Reading a nanobody interface on Ferp_1433

The surface this nanobody covers on Ferp_1433, a UPF0235 protein from Ferroglobus, is made mostly of strands, bordered by loops and part of a helix. Valines and leucines lie between acidic residues near the start of the chain and lysines farther along. All structures and outcomes here come from computation, not from experiment.

Target sequence: MGDWLEEVEEGVIITVHVTPSSKKNEIAGYDPWKKALSVKVKAPPVEGKANRELEKFLKEYFGKNVKLVSGEKSRVKKVLIVGCSREEVEKHVG

Starting nanobody: EVQLQASGGGFVQPGGSLRLSCAASGATDDVIIYGWFRQAPGKEREFVSAIVKSYDDSHYYADSVKGRFTISRDNSKNTVYLQMNSLRAEDTATYYCAWLALRPSGSTYSYWGQGTQVTVSS

This is the structural model for those sequences.
């Protein structure tokens, strides 16, 4: 159930699967096969553009600083949401 | 097991400065976040500052310390610093460093160290 979230001292690390080059930024739901939150981003998967767009979108979505911590070259990524609780993240993704 | 050592705390007047250091006893190639935290008596531990190590280093600060504290890292010495300027009584706490590591399995764990006391009082 919470296998895509991990509470750490700095906040919450979430596991996301990113689909680049989408028409809009959106949370597309939990993927139980990948154990990751599916996230679509507008940016192409070139020169770090999708990674920057992912961080920007999630910062807007959660209202907290967000930073990629692993998976720079992978569609499956881990992202830190700074200063956030598990409950706060789960409430947004409900 | 790698252990962290925090140092540089002390007694200081309001408006003063201190520089904390956090050094690791061994290799820490698996660390993804270098963090500073603090705990005052009777309060829960709170986030102070972090460096997130990814394709670039990003620096984060709690709102209460933004503009006064600066985190930095010296990779050659495996050491992280916290420069604390314009100190206030509310900054009095035990300061801890904790570094978050990522295992190849995808799980995380933290290296922790003993805290260093910072006391700000007239």
């Amino acid at each position: 159930m919470g296998d895509w979230l991990e509470e750490v001292e700095e906040g919450v690390i979430i596991t996301v699967h990113v689909t680049p080059s989408s028409k809009k930024n959106e949370i597309a739901g939990y993927d139980p096969w990948k154990k990751a939150l599916s996230v679509k981003v507008k940016a192409p998967p070139v020169e770090g553009k999708a990674n920057r767009e992912l961080e920007k979108f999630l910062k807007e979505y959660f209202g907290k600083n967000v930073k990629l911590v692993s998976g720079e070259k992978s569609r499956v990524k881990k992202v830190l949401i700074v200063g956030c609780s598990r409950e706060e993240v789960e409430k947004h993704v409900g | 097991e790698v252990q962290l050592q925090a140092s540089g705390g002390g007694f200081v007047q309001p408006g003063g400065s201190l520089r904390l250091s956090c050094a690791a006893s061994g290799a820490t190639d698996d660390v993804i976040i270098y963090g500073w935290f603090r705990q005052a008596p009777g309060k829960e531990r709170e986030f102070v500052s972090a460096i997130v190590k990814s394709y670039d280093d990003s620096h984060y600060y709690a709102d209460s310390v933004k503009g006064r504290f600066t985190i930095s890292r010296d990779n050659s010495k495996n050491t992280v610093y916290l420069q604390m300027n314009s100190l206030r009584a509310e900054d009095t706490a035990t300061y801890y460093c904790a570094w978050l590591a990522l295992r190849p399995s995808g799980s995380t764990y933290s290296y922790w160290g003993q805290g260093t006391q910072v006391t700000v009082s007239s």

Numbering runs sequentially along each chain, without an antibody scheme. Residues belong to the binder unless marked as the target's. Each trial mutates the best design so far, called the parent sequence, and is compared with it.

Trial 1. Y55 in CDR2 hydrogen-bonds to target E55 and rests against target L68 and E72. Can the Y55K variant out-bind the parent sequence?

Prediction: No, it falls short. The variant has no reliable docked position. Lysine could pair with a glutamate, but its flexible chain is probably a poor substitute for a flat ring.

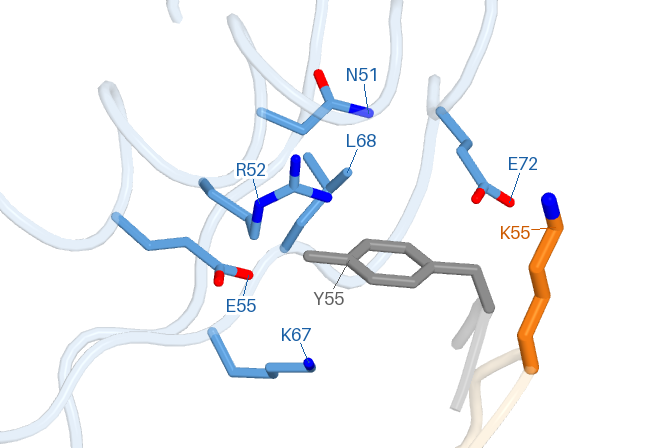
Y55K near target E55, L68 and E72, with the old side chain gray, the new one orange and target residues blue. Only one of the repeated predictions is pictured each time, with dashes for its possible hydrogen bonds; the text goes by what most predictions agree on, which may be fewer bonds.

Trial 2. The same tyrosine, with its hydrogen bond to target E55, now becomes leucine. Could you tell me whether Y55L improves affinity?

Prediction: No, affinity drops, and the binding mode is again uncertain. Leucine has neither ring nor hydroxyl, which suggests that hydrophobicity alone is not enough here.

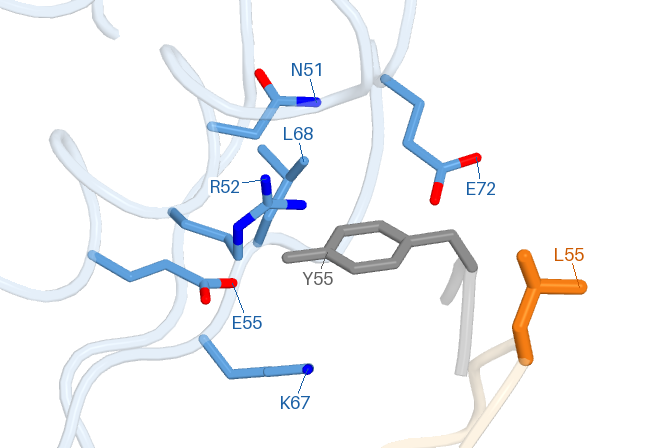
Y55L near target E55, L68 and E72.

Trial 3. S58 in CDR2 touches and hydrogen-bonds to target K67, while L102 in CDR3 lies against target K78. Would S58T with L102F make the binder better?

Prediction: Probably, yes, and both mutations enter the parent sequence. T58 keeps the serine's contacts, and F102 reaches target V69 and S70 as well as K78. The ring's wider coverage is a plausible cause, though neither mutation is tried alone.

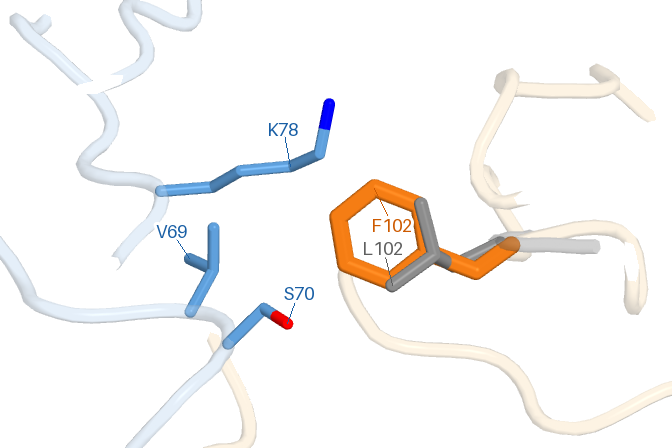
L102F with target V69, S70 and K78.

Trial 4. D56 in CDR2 forms a salt bridge with target K67, and T108 in CDR3 both hydrogen-bonds to and leans on target E6. Can the D56T, T108S variant out-bind the parent sequence?

Prediction: No, it falls short. T56 only grazes the lysine, and S108 keeps the hydrogen bond but loses the packing. Added contacts of F47 with target V82 and F102 with target I13 apparently do not compensate. Either mutation could be responsible.

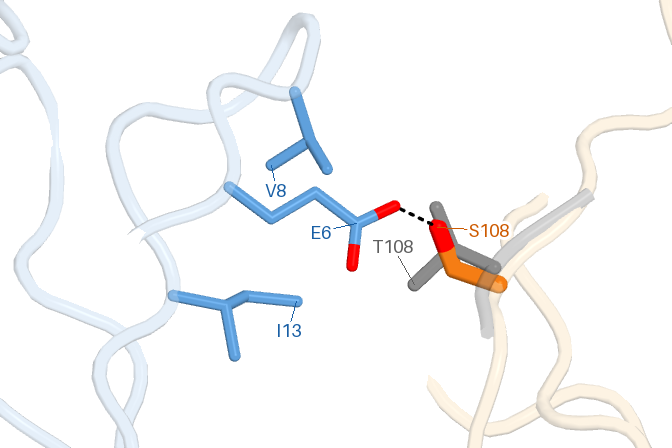
T108S with target E6, V8 and I13.

Trial 5. V52 and T58, both in CDR2, sit against target K67, and T58 also hydrogen-bonds to it. Do V52Q and T58D together improve affinity?

Prediction: No, affinity drops sharply, and no dependable pose emerges. Aspartate might seem a natural partner for lysine, but both mutations remove nonpolar surface that may be needed along the lysine's carbon chain.

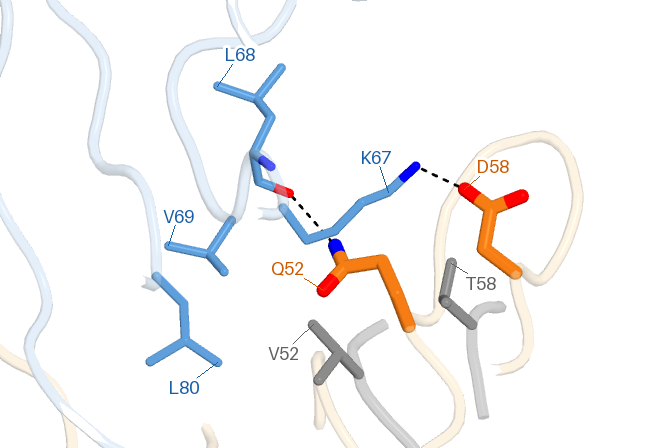
V52Q and T58D near target K67, L68, V69 and L80.

Trial 6. I33 in CDR1 touches target E10 and L80. Would I33L make the binder better?

Prediction: Probably not; it looks worse. L33 stays against target E10 but no longer reaches L80. The two side chains are isomers, so the position of the branch likely matters to the fit.

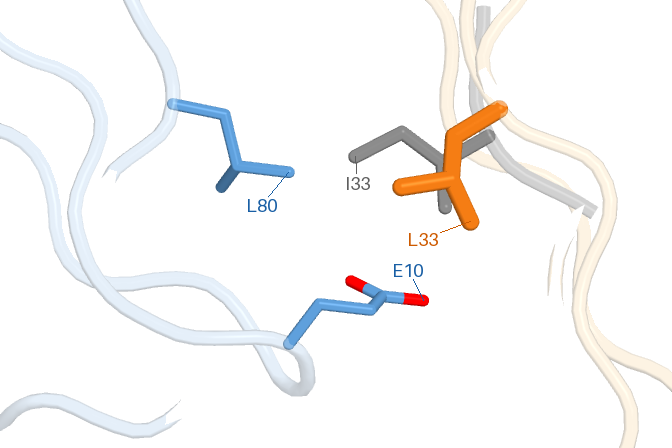
I33L with target E10 and L80.

Trial 7. V52 lies against target K67, and F102 covers target V69, S70 and K78. Can the V52E, F102Y variant out-bind the parent sequence?

Prediction: No, it falls far short, and its placement on the target is uncertain. This is the second large loss involving a polar residue at 52, hinting that the spot needs a nonpolar one. The new hydroxyl at 102 could also contribute.

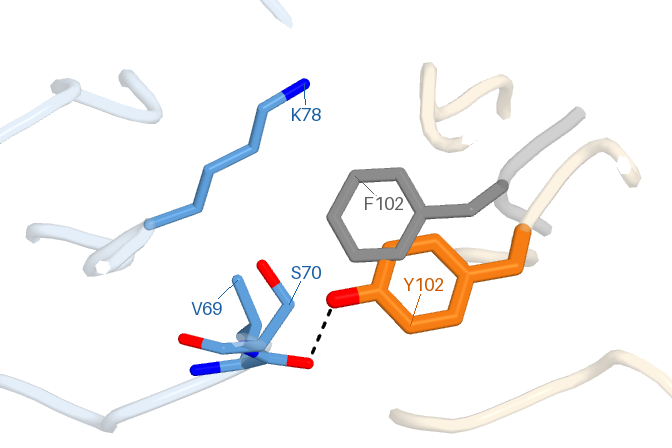
F102Y near target V69, S70 and K78.

Trial 8. Y55 hydrogen-bonds to target E55 and touches target L68 and E72, whereas S107 in CDR3 just brushes target E6. Could you tell me whether Y55I with S107D improves affinity?

Prediction: No, affinity drops steeply, with no trustworthy pose. Isoleucine lacks the ring and hydroxyl, and aspartate brings negative charge near a glutamate. Both may hurt.

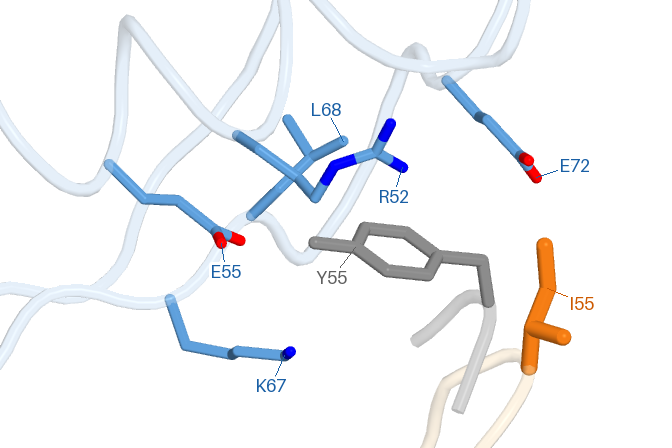
Y55I, overlaid on the parent pose, near target R52, E55, L68 and E72.

Trial 9. Y55 supplies the hydrogen bond to target E55, and G106 in CDR3 makes only glancing contact with target K78. Would Y55L with G106R make the binder better?

Prediction: Probably not; it looks much worse and has no convincing docked position. Y55L alone is already unfavorable in trial 2. Arginine may add to the cost by restricting the loop or repelling the lysine.

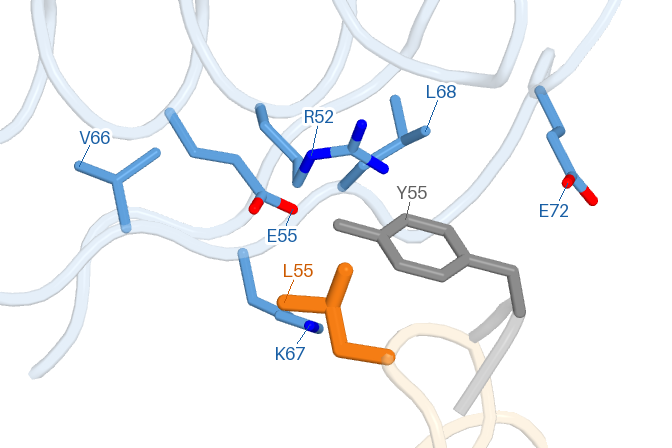
Y55L, overlaid on the parent pose, near target R52, E55, L68 and E72.

Trial 10. I33 meets target E10 and L80, and Y55 meets target E55, L68 and E72. Can the I33L, Y55W variant out-bind the parent sequence?

Prediction: No, it falls far short, and the model cannot place it with confidence. The loss exceeds that of I33L alone, so tryptophan probably adds to it. Although aromatic, it is bulkier than tyrosine and holds its hydrogen-bond donor elsewhere.

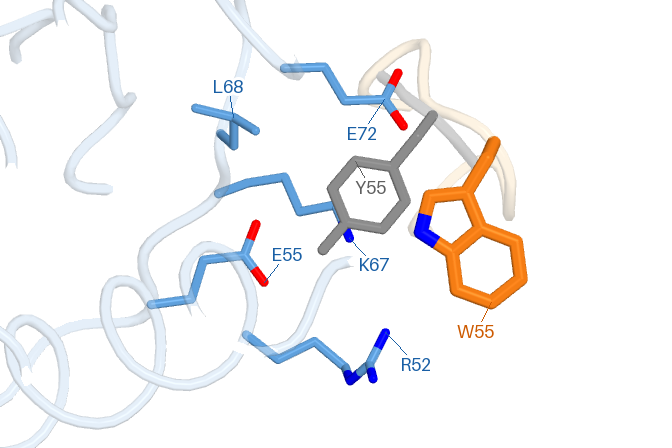
Y55W, overlaid on the parent pose, near target R52, E55, L68 and E72.

Trial 11. I32 in CDR1 rests on target V69. Does I32S improve affinity?

Prediction: No, affinity drops sharply, and the pose becomes unreliable. Small, polar serine presumably cannot cover the valine, giving up a hydrophobic contact that helps seat the binder.

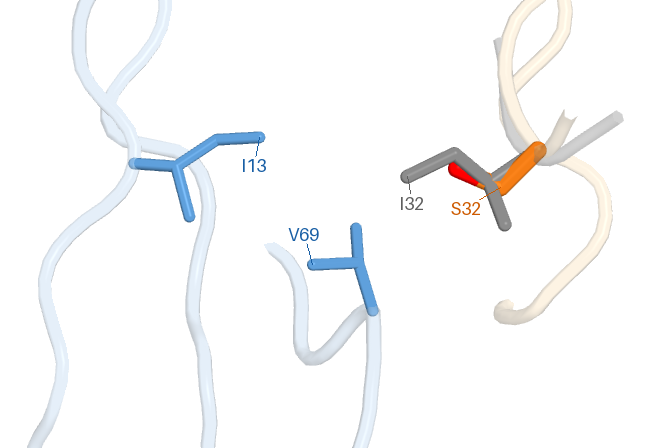
I32S, overlaid on the parent pose, near target I13 and V69.

Trial 12. S107 has only a marginal contact with target E6. Would S107T make the binder better?

Prediction: Probably not; it looks worse. T107 makes the same faint contact, so the contacts do not explain the loss.

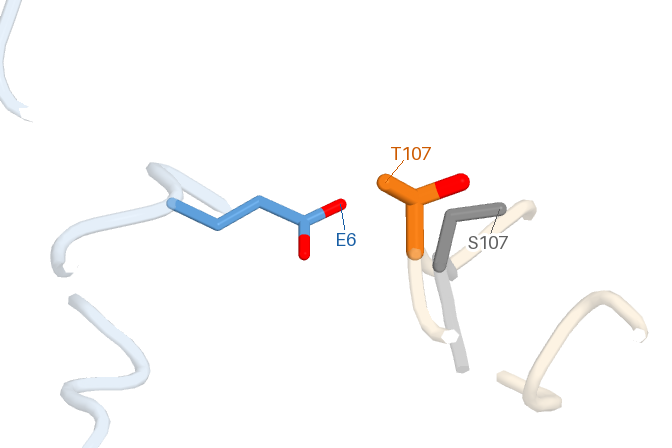
S107T with target E6.

Trial 13. G106 sits at the interface edge, scarcely reaching target K78. Can the G106K variant out-bind the parent sequence?

Prediction: No, it falls far short and lacks a reliable pose. There is little direct contact to lose. As with arginine, the cause may be like-charge repulsion or the loss of a backbone shape that glycine adopts easily.

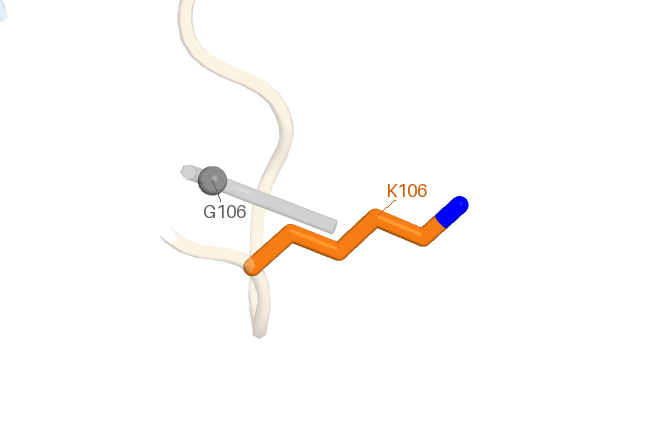
G106K, with no target residue close enough to be drawn.

Trial 14. L100 in CDR3 makes a hydrophobic contact with target V8. Could you tell me whether L100I improves affinity?

Prediction: No, affinity drops steeply, leaving the binding mode in doubt. Isoleucine branches nearer the backbone, which may crowd its neighbors or spoil the fit against the valine.

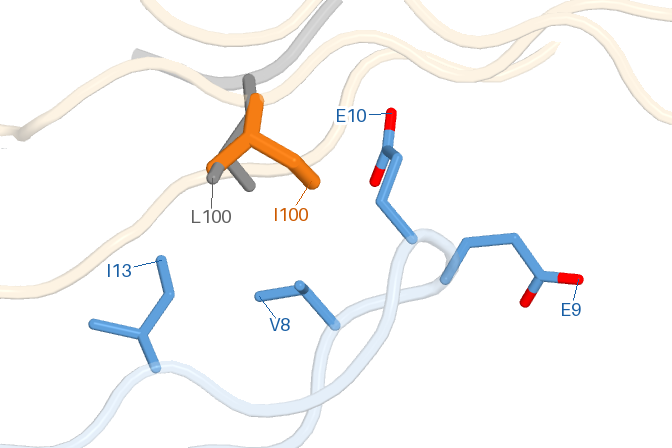
L100I near target V8, E9, E10 and I13.

Trial 15. S110 in CDR3 has no consistent contact with the target. Would S110R make the binder better?

Prediction: Probably, yes, and it joins the parent sequence. R110 lies along target E9 and forms a salt bridge with target E10. Its reach and positive charge appear to suit this acidic loop, outweighing the lost contacts of I33 with target L80 and W112 with target E9.

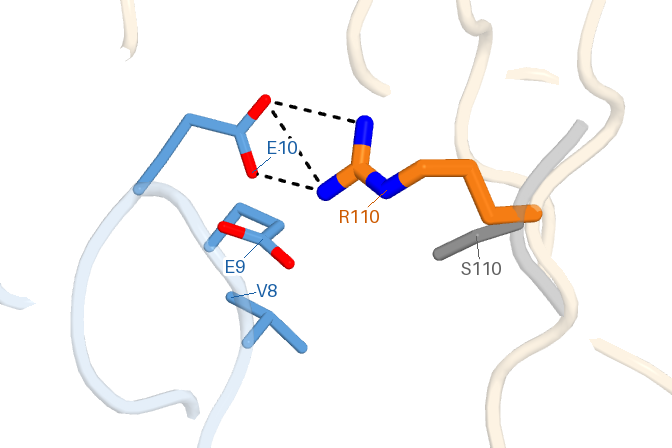
S110R with target V8, E9 and E10.

Trial 16. T58 touches and hydrogen-bonds to target K67. Can the T58L variant out-bind the parent sequence?

Prediction: Yes, it can, and it is carried forward. L58 gives up the hydrogen bond but lies against both target K67 and V82. D56 trades its salt bridge with that lysine for a backbone hydrogen bond, while Y55 loses contact with target L68 and Y60 with target N65. The added nonpolar packing seems to be worth more than these losses.

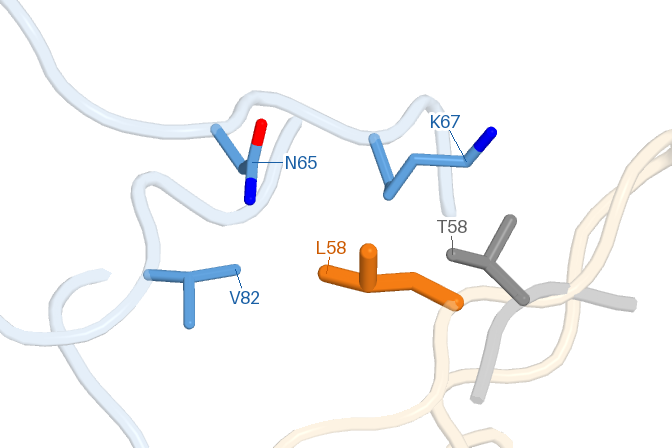
T58L with target N65, K67 and V82.

Trial 17. S54 in CDR2 sits against target K67 and hydrogen-bonds to the backbone of target L68. Does S54Q improve affinity?

Prediction: No, affinity drops sharply. Q54 touches and hydrogen-bonds to target K67, but the bond to the L68 backbone disappears, and Y55 no longer packs against target E55. Glutamine is probably too long to fit so close to the strand.

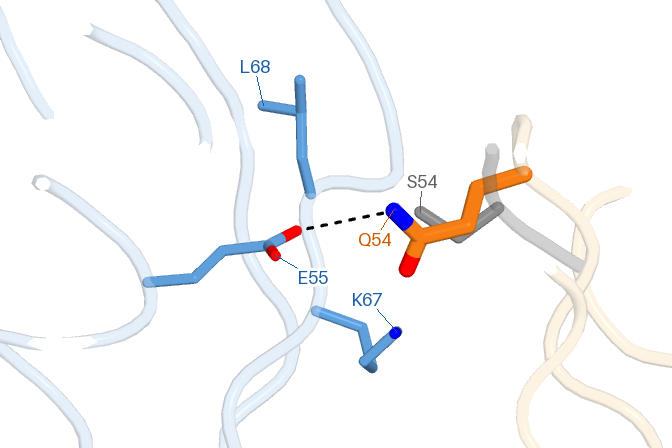
S54Q with target E55, K67 and L68.

The best design overall comes from trial 16 and differs from the start by S58L, L102F and S110R. It is predicted to bind far better than the starting nanobody, with a confidently modelled interface.

Final sequence: EVQLQASGGGFVQPGGSLRLSCAASGATDDVIIYGWFRQAPGKEREFVSAIVKSYDDLHYYADSVKGRFTISRDNSKNTVYLQMNSLRAEDTATYYCAWLAFRPSGSTYRYWGQGTQVTVSS

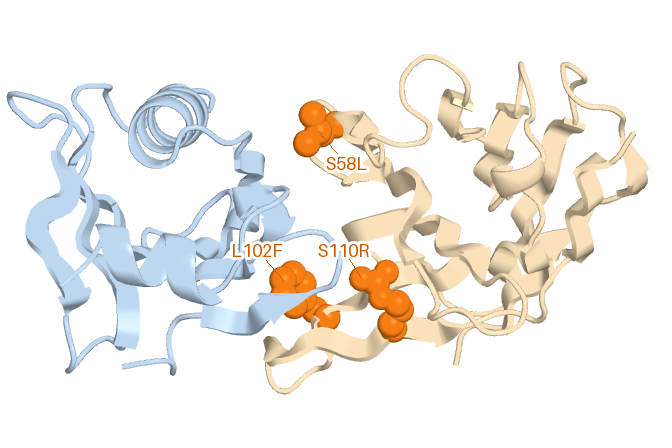
The final complex, target pale blue and binder pale orange, with side chains that differ from the start as orange spheres.

What does this target want from a binder? The predictions favor well-shaped nonpolar cover for its strands: I32 against target V69, F102 across target V69, S70 and K78, and L100 against target V8. V52 and L58 flank target K67 and extend to target L80 and V82, respectively. That lysine seems to reward packing along its chain, and the final design has no salt bridge to it.

The favored polar contacts are specific: a small serine at 54 for the backbone of target L68, tyrosine at 55 for target E55, and arginine at 110 for the acidic loop at target E9 and E10. T108 keeps its hold on target E6, though its value is never isolated.

The predictions argue against replacing Y55, lengthening S54, making I32 small and polar, or putting a basic residue in place of G106. Polar residues at 52 also look risky, although they appear only in paired mutations. Even conservative swaps deserve caution, since I33L, L100I and S107T each lower the computed affinity.